# Mutating a minibinder against a DUF2333 family protein

The target is a DUF2333 family protein from Natrialbaceae.

Target sequence: MHPREFPADRRTNVRDQLERVERRLGQLEQTLAAVASENGRVRVAGPCTRCERSLLLARGDTLYCPCCEYRRSL

Starting binder: SEEEEEKIEEIISKYEEKLAEFLEALENGDMEEAKEKVEEMLEELEGASSSEVFRRLYERARALASLFEEIIRRA

Modelled complex:
């Protein structure tokens, strides 16, 4: 028995896709704004799993989130 | 309309793909690849300018690309 595809399912998929796109844009906006504000070299790392608002940054021996209190020594 | 929704879905899927590639390039530290992907992302959105949703997304992506280029030039 195959499940039926409904118009509401397509509209829900578009909404979910748009929400993902907007979330990733927001992450990038926060991250690149933080990189631009830093005076000095930072590297971009993977997403902050604690807040999910930005990517993590690495400066010297510290990995940190520019949006929340997450930090750790490298 | 259904036709309009199908077109929006296709464009969002292409945009999401390019955005994911940009993020991956940033995580890998590949700034030349990241620059290429943000430029491709803008080209995809520019072609979809007839929708208000994509116009707003395009304006955000364009500002993001300008900020990224400034960061690269400083590095």
């Amino acid at each position: 028995m195959h499940p039926r595809e409904f118009p509401a399912d397509r509209r829900t998929n578009v909404r979910d896709q748009l929400e993902r796109v907007e979330r990733r844009l927001g992450q990038l906006e926060q991250t690149l704004a933080a990189v631009a504000s830093e005076n000095g070299r930072v590297r971009v790392a993977g997403p902050c799993t604690r807040c999910e608002r930005s990517l993590l940054l690495a400066r010297g021996d510290t990995l940190y989130c520019p949006c929340c209190e997450y930090r750790r020594s490298l | 309309s259904e036709e309009e929704e199908e077109k929006i879905e296709e464009i969002i899927s292409k945009y999401e793909e390019k955005l994911a590639e940009f993020l991956e390039a940033l995580e890998n530290g590949d700034m030349e690849e990241a620059k290429e992907k943000v430029e491709e992302m803008l080209e995809e959105l520019e072609g979809a300018s007839s929708s208000e949703v994509f116009r707003r997304l395009y304006e955000r992506a364009r500002a993001l690309a300008s900020l990224f280029e400034e960061i690269i030039r400083r590095a």

All structures and binding changes here come from a computer model judging predicted interfaces, not from measurements.

## The face around target Leu18

Trial 1 mutates the starting binder, our first reference, with Ile8 to Leu and Leu57 to Val. Ile8 grazes target Val14, while Leu57 brushes target Leu18, Val21, Glu22 and Leu25. The pair is predicted to be strongly deleterious. No reliable pose emerges, and such light contacts do little to explain why.

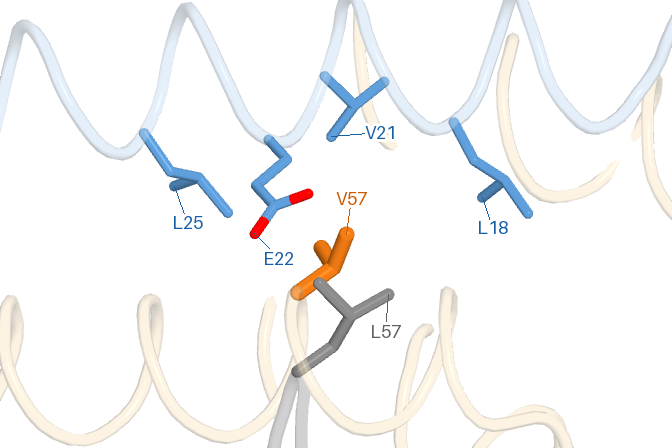
Leu57 to Val near target Leu18, Val21, Glu22 and Leu25, with the old side chain gray, the new one orange and target residues blue. Throughout, dashed lines are the polar contacts of just the one model drawn; the text goes by what most predictions agree on, which may be fewer bonds.

Trial 2 combines Glu9 to Tyr, Leu26 to Gln and Phe68 to Val. Glu9 forms a salt bridge with target Arg10 and lies against Val14, Leu26 skims target Leu28 and Val44, and Phe68 rests on target Leu32. The modelled interaction gets much weaker, with no convincing placement. Losing a charge pair and hydrophobic surface together may be too much.

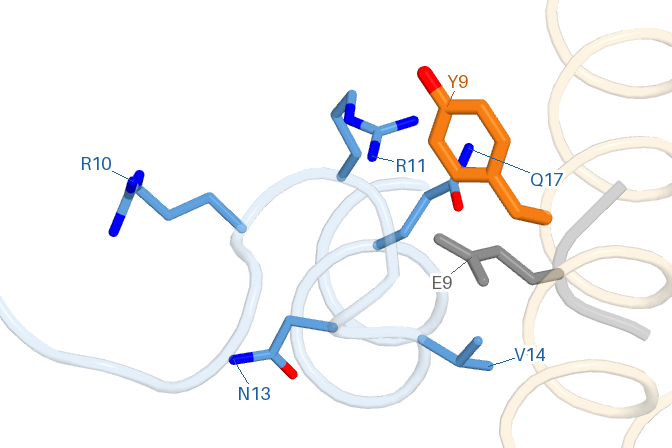
Glu9 to Tyr beside target Arg10, Val14 and Gln17.

Trial 3 makes Ile12 to Glu and Val53 to Thr. Both original residues contact target Leu18, and Ile12 also meets Gln17. This is predicted to be highly deleterious. The pose is again uncertain, plausibly because polar groups are costly to bury against a leucine.

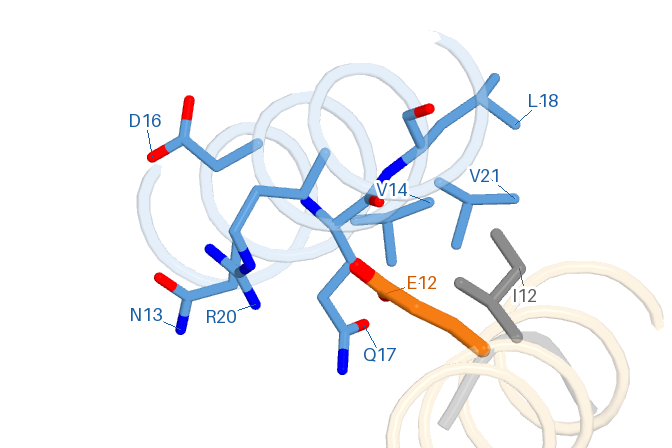
Ile12 to Glu, overlaid on the reference pose, near target Gln17 and Leu18.

## The patch around target Leu28 and Leu32

Trial 4 brings Leu19 to Ile, Glu59 to Arg and Leu64 to Ile. Leu19 spans target Val21, Arg24, Leu25 and Leu28, Glu59 has no stable partner, and Leu64 covers target Leu28, Glu29 and Leu32. Predicted binding drops sharply. Ile19 keeps only Arg24 and Leu25, Ile64 trades Leu32 for Leu25, and Arg59 stays unengaged. Binder Phe68 also leaves target Leu32, so poorer coverage there may outweigh a new salt bridge from binder Arg56 to target Glu22.

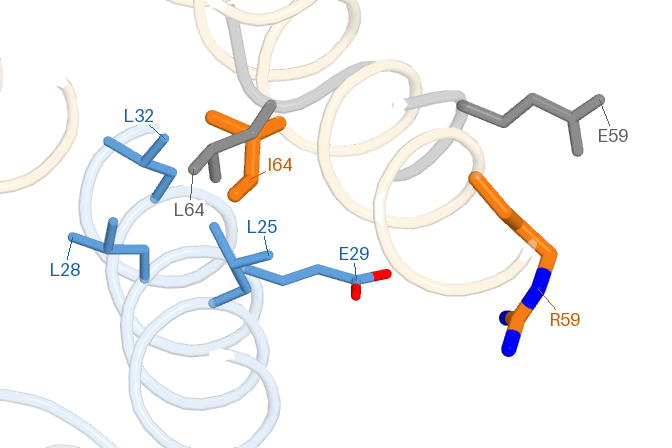
Leu64 to Ile and Glu59 to Arg, with target Leu25, Leu28, Glu29 and Leu32.

Trial 5 pairs Leu19 to Ile with Phe22 to Val. Leu19 again starts on target Val21, Arg24, Leu25 and Leu28, and Phe22 sits on target Leu28 and Leu32. The modelled interaction gets much stronger, and this becomes the reference. Ile19 holds Arg24 and Leu25, and Val22 holds Leu28. Binder Leu26 takes up target Leu32 as binder Leu64 releases it, and binder Glu16 gains a hydrogen bond to target Gln17. Removing the ring may let the helices settle together better, though neither mutation is tested alone.

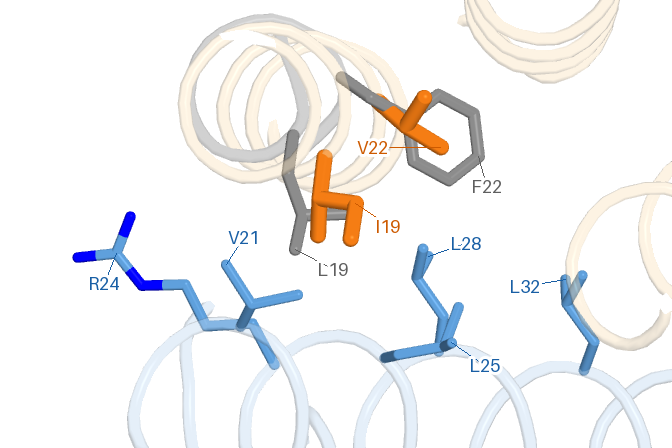
Leu19 to Ile and Phe22 to Val against target Arg24, Leu25, Leu28 and Leu32.

Trial 6 tries Ile12 to Leu, facing target Gln17 and Leu18, and Phe68 to Leu, facing target Leu32. The result is predicted to be neutral, so the reference stays. Both leucines keep those partners, suggesting that these sites tolerate some variation in hydrophobic shape.

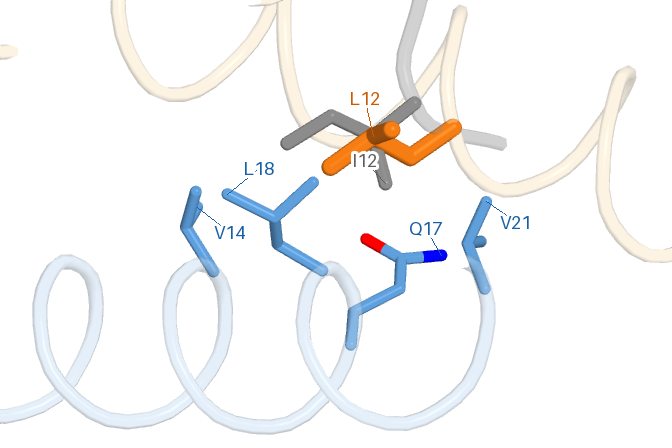
Ile12 to Leu beside target Gln17 and Leu18.

Trial 7 introduces Tyr15 to His, Glu27 to Asp and Ile71 to Thr. Tyr15 touches target Val21, Glu27 touches target Gly46, and Ile71 covers target Leu32, Val35 and Ala36. A large deleterious effect is predicted, without a trustworthy pose. Smaller, more polar residues at 15 and 71 probably suit these nonpolar surfaces poorly.

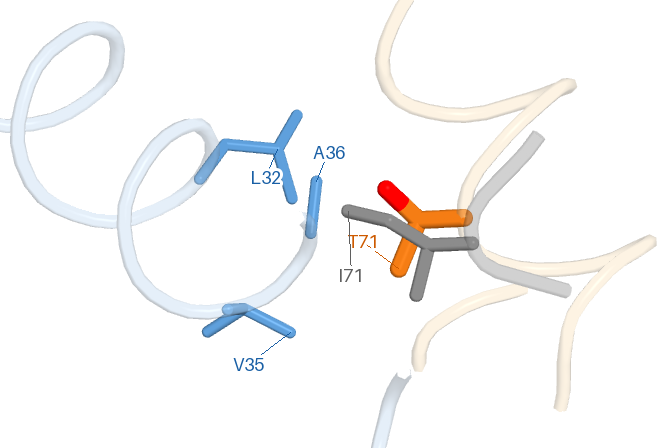
Ile71 to Thr near target Leu32, Val35 and Ala36.

Trial 8 repeats Ile12 to Leu, at target Gln17 and Leu18, with Met31 to Gln in helix 2, where the methionine just reaches target Leu32 and Val35. The modelled interaction weakens greatly. Leu12 keeps its partners, Gln31 only grazes Val35, and binder Glu16 loses its bond to target Gln17. Since Leu12 is tolerated in trial 6, suspicion falls on Gln31, although its contacts explain little.

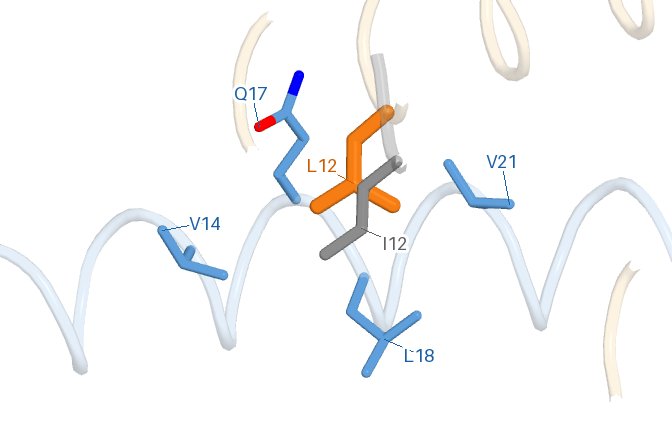
Ile12 to Leu among target Val14, Gln17, Leu18 and Val21.

Trial 9 makes Glu9 to Lys and Leu26 to Phe. Glu9 engages target Arg10 and Val14, and Leu26 lies on target Leu32 and Val44. The combination is predicted to be very deleterious. Phe26 adds target Leu28, Thr31 and Leu55, but Lys9 keeps only Val14. A positive charge near Arg10, or crowding by the ring, could cancel the extra packing.

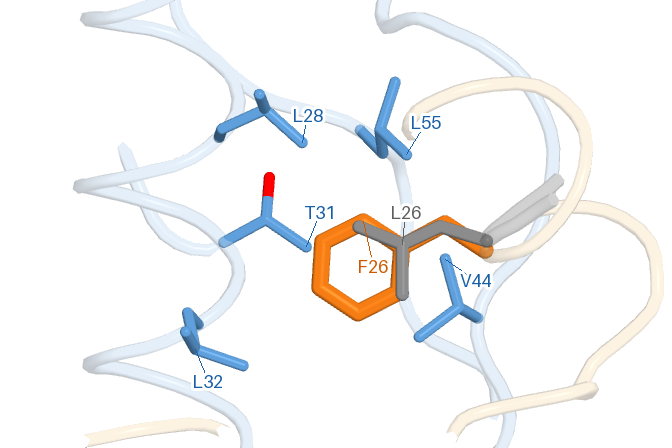
Leu26 to Phe among target Leu28, Thr31, Leu32, Val44 and Leu55.

Trial 10 tests Leu26 to Val, at target Leu32 and Val44, with Leu67 to Phe, also at Leu32. The modelled interaction ends up far weaker. Val26 retains only Val44, while Phe67 adds target Ala33 and binder Ile71 loses target Ala36. Valine seems too short to bridge the target's helix and strand, and the ring may disturb neighbouring packing.

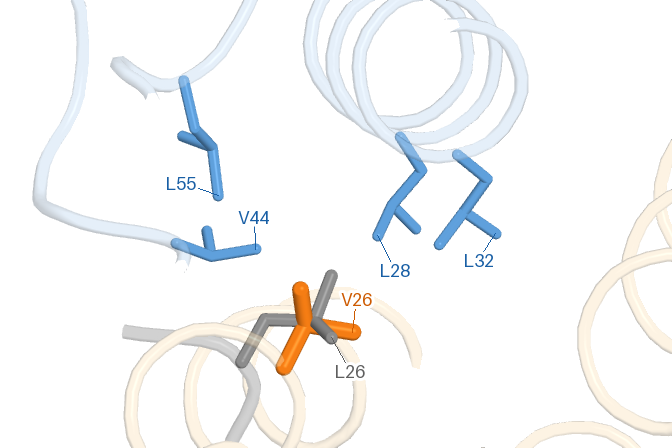
Leu26 to Val near target Leu32 and Val44.

## Helix 1 and the target's arginines

Trial 11 changes Glu5 to Gln and Glu9 to Gln. Glu5 has no lasting contact in this reference, while Glu9 meets target Arg10 and Val14. These mutations are predicted to be deleterious. Gln5 leans on target Arg10 and Arg11, and Gln9 keeps Val14 but exchanges the salt bridge for a hydrogen bond. Losing negative charge beside the arginines is a likely cost.

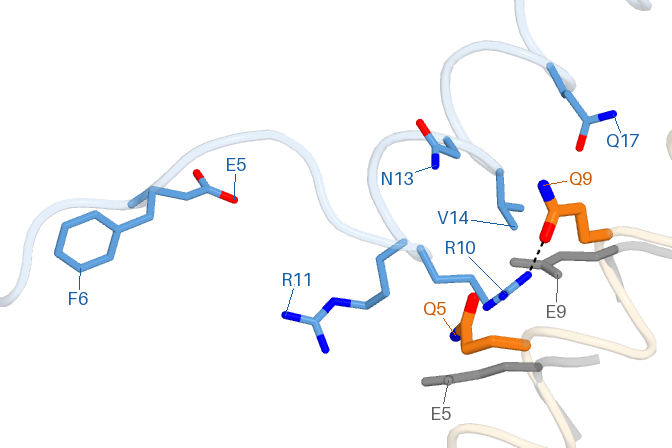
Glu5 to Gln and Glu9 to Gln near target Arg10, Arg11 and Val14.

Trial 12 combines Glu9 to Trp, again at target Arg10 and Val14, with Glu16 to Thr. Glu16 hydrogen-bonds to target Gln17, pairs with Arg20 and touches Val21. The modelled interaction gets weaker. Trp9 lies across target Asn13, Val14 and Gln17, while Thr16 hardly reaches Gln17 and Val21. The ring apparently cannot make up for the lost contacts with both arginines.

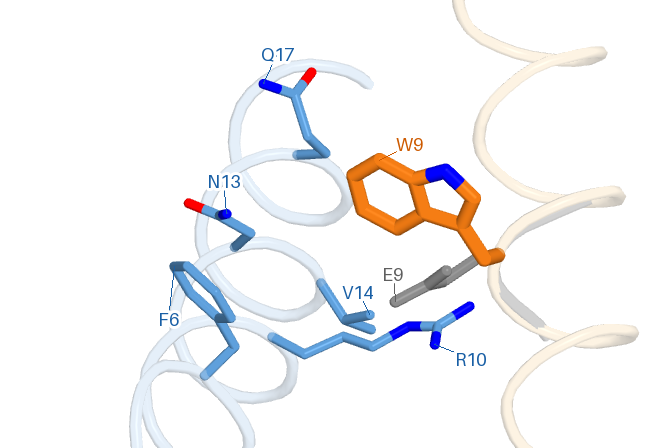
Glu9 to Trp near target Arg10, Asn13, Val14 and Gln17.

Trial 13 makes Glu2 to Leu, which starts in faint contact with target Arg10, and Glu27 to Phe, which starts on target Gly46. Predicted binding is essentially unchanged, and the reference stands. Leu2 remains marginal and Phe27 adds target Ala45, so these edges seem permissive. Binder Glu16 loses its bond to target Gln17 here too, suggesting that bond is dispensable.

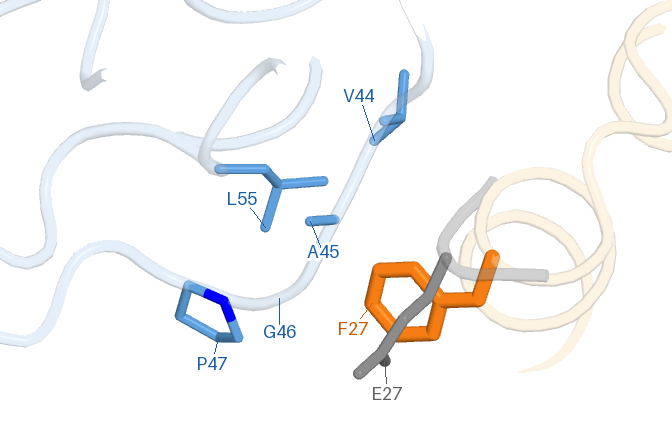
Glu27 to Phe beside target Ala45 and Gly46.

Trial 14 pairs Glu16 to Tyr with Arg60 to Asp. Glu16 contacts target Gln17, Arg20 and Val21, while Arg60 forms salt bridges with target Glu22 and Glu29 and rests on Leu25. The prediction is strongly deleterious, and no dependable pose appears. Aspartate probably repels the two glutamates, though tyrosine's bulk may contribute.

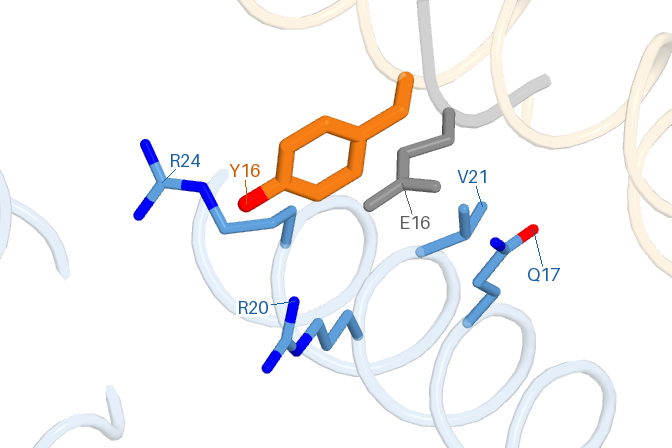
Glu16 to Tyr near target Gln17, Arg20 and Val21.

Trial 15 tries Glu16 to Leu, at target Gln17, Arg20 and Val21, and Leu23 to Gln, at target Arg24, Leu28 and Leu55. The pair is predicted to be beneficial and becomes the reference. Leu16 nestles against Arg20 and Val21, Gln23 hydrogen-bonds to Arg24 while keeping Leu55, and binder Leu64 regains target Leu32. Arginine offers both a nonpolar stem and a polar tip, and the new residues appear to use one each.

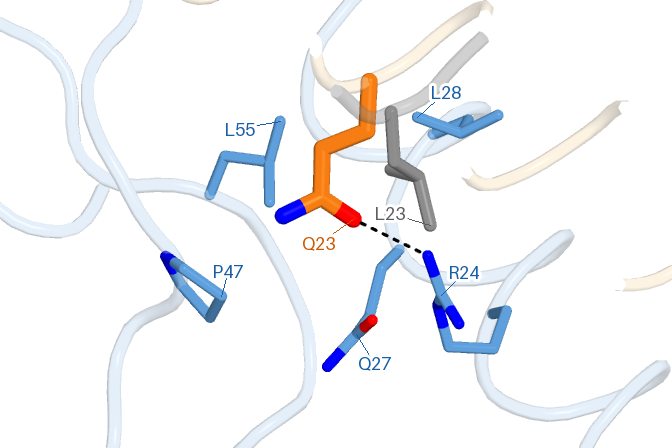
Leu23 to Gln near target Arg24, Leu28 and Leu55.

Trial 16 makes Leu16 to Val and Arg74 to Val. Leu16 covers target Arg20 and Val21, and Arg74 brushes target Ala36 and Asn39. The modelled interaction weakens. The binder shifts, Val16 scarcely meets Val21, Val74 lands on target Val42 and Arg59, and binder Gln23 loses its bond to target Arg24. Like threonine earlier, valine may lack the reach needed at 16.

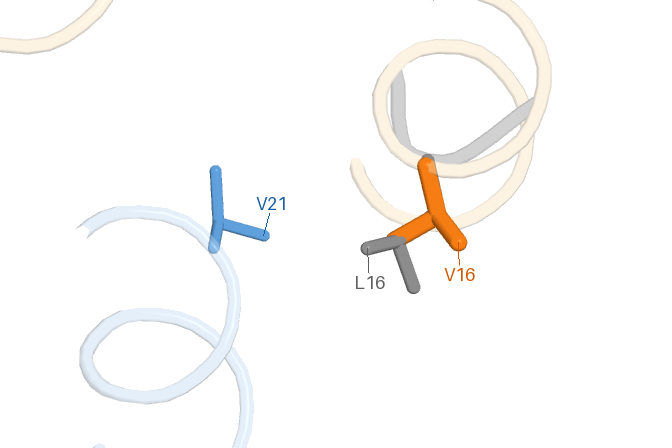
Leu16 to Val near target Val21, with the old binder overlaid on the new pose.

Trial 17 introduces Glu2 to Asp, Glu6 to Lys and Glu70 to Arg, none of which starts with a persistent target contact. This set is predicted to be beneficial and is carried forward as the reference. Asp2 grazes target Arg10, Arg70 grazes target Ala36, and Lys6 stays free. Elsewhere, binder Arg74 gains hydrogen bonds to the backbone of target Val35 and Glu38, and binder Ile19 reaches target Leu28. The benefit may be indirect, since the mutated residues' own contacts hardly account for it.

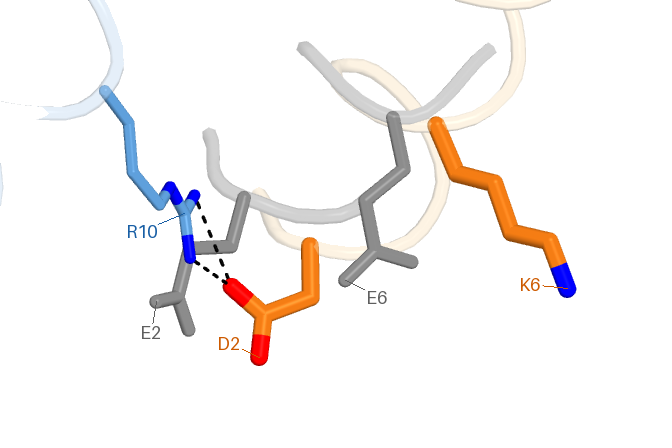
Glu2 to Asp and Glu6 to Lys, with target Arg10.

Trial 18 combines Ser1 to Asn, Ile19 to Gln and Gln23 to Glu. Ser1 has no regular partner, Ile19 contacts target Arg24, Leu25 and Leu28, and Gln23 engages target Arg24 and Leu55. The modelled interaction gets weaker. Glu23 forms a salt bridge with Arg24 and trades Leu55 for Leu28, Gln19 loses Leu28, and binder Leu16 leaves target Arg20. The new charge pair probably does not repay the added polarity beside the target's leucines.

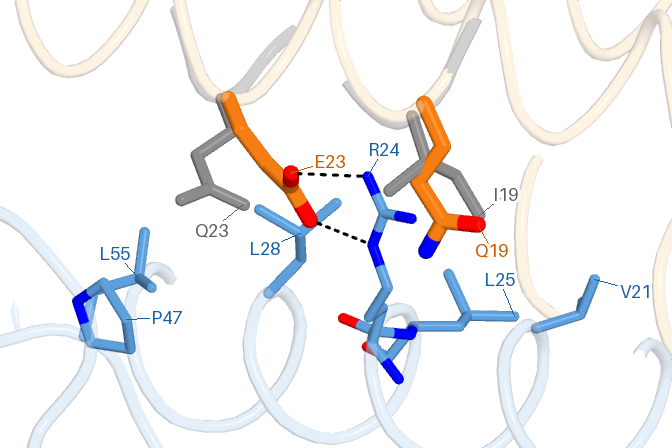
Ile19 to Gln and Gln23 to Glu near target Arg24, Leu25, Leu28 and Leu55.

## The whole interface

The best design comes from trial 17, with a confidently modelled interface and much stronger predicted binding than the start. It carries Glu2 to Asp, Glu6 to Lys, Glu16 to Leu, Leu19 to Ile, Phe22 to Val, Leu23 to Gln and Glu70 to Arg.

Final binder: SDEEEKKIEEIISKYLEKIAEVQEALENGDMEEAKEKVEEMLEELEGASSSEVFRRLYERARALASLFERIIRRA

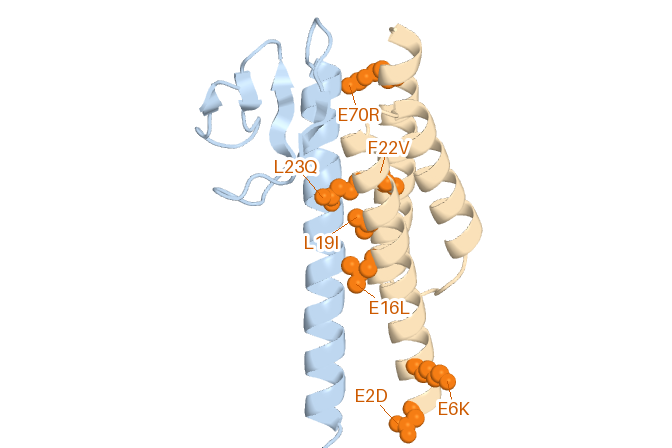
The final complex, with the target pale blue, the binder pale orange and the mutated side chains as orange spheres.

The predictions favor a hydrophobic strip along the target's helix, although paired and triple mutations leave individual contributions uncertain. Binder Ile12 and Val53 cover target Leu18, and binder Tyr15, Leu16 and Leu57 cover target Val21. Binder Ile19 and a small Val22 meet target Leu28, while binder Leu26, Leu64, Leu67, Phe68 and Ile71 surround target Leu32.

Around that strip, the model favors binder Gln23 at target Arg24, binder Arg60 at target Glu29, and binder Arg74 at the target backbone near Ala36. Keep binder Glu9 as well, since every variant replacing it fares worse, even though its final contact is with target Val14. Avoid polar substitutions in the strip, short or bulky replacements for the leucines at 16 and 26, and a negative charge at 60.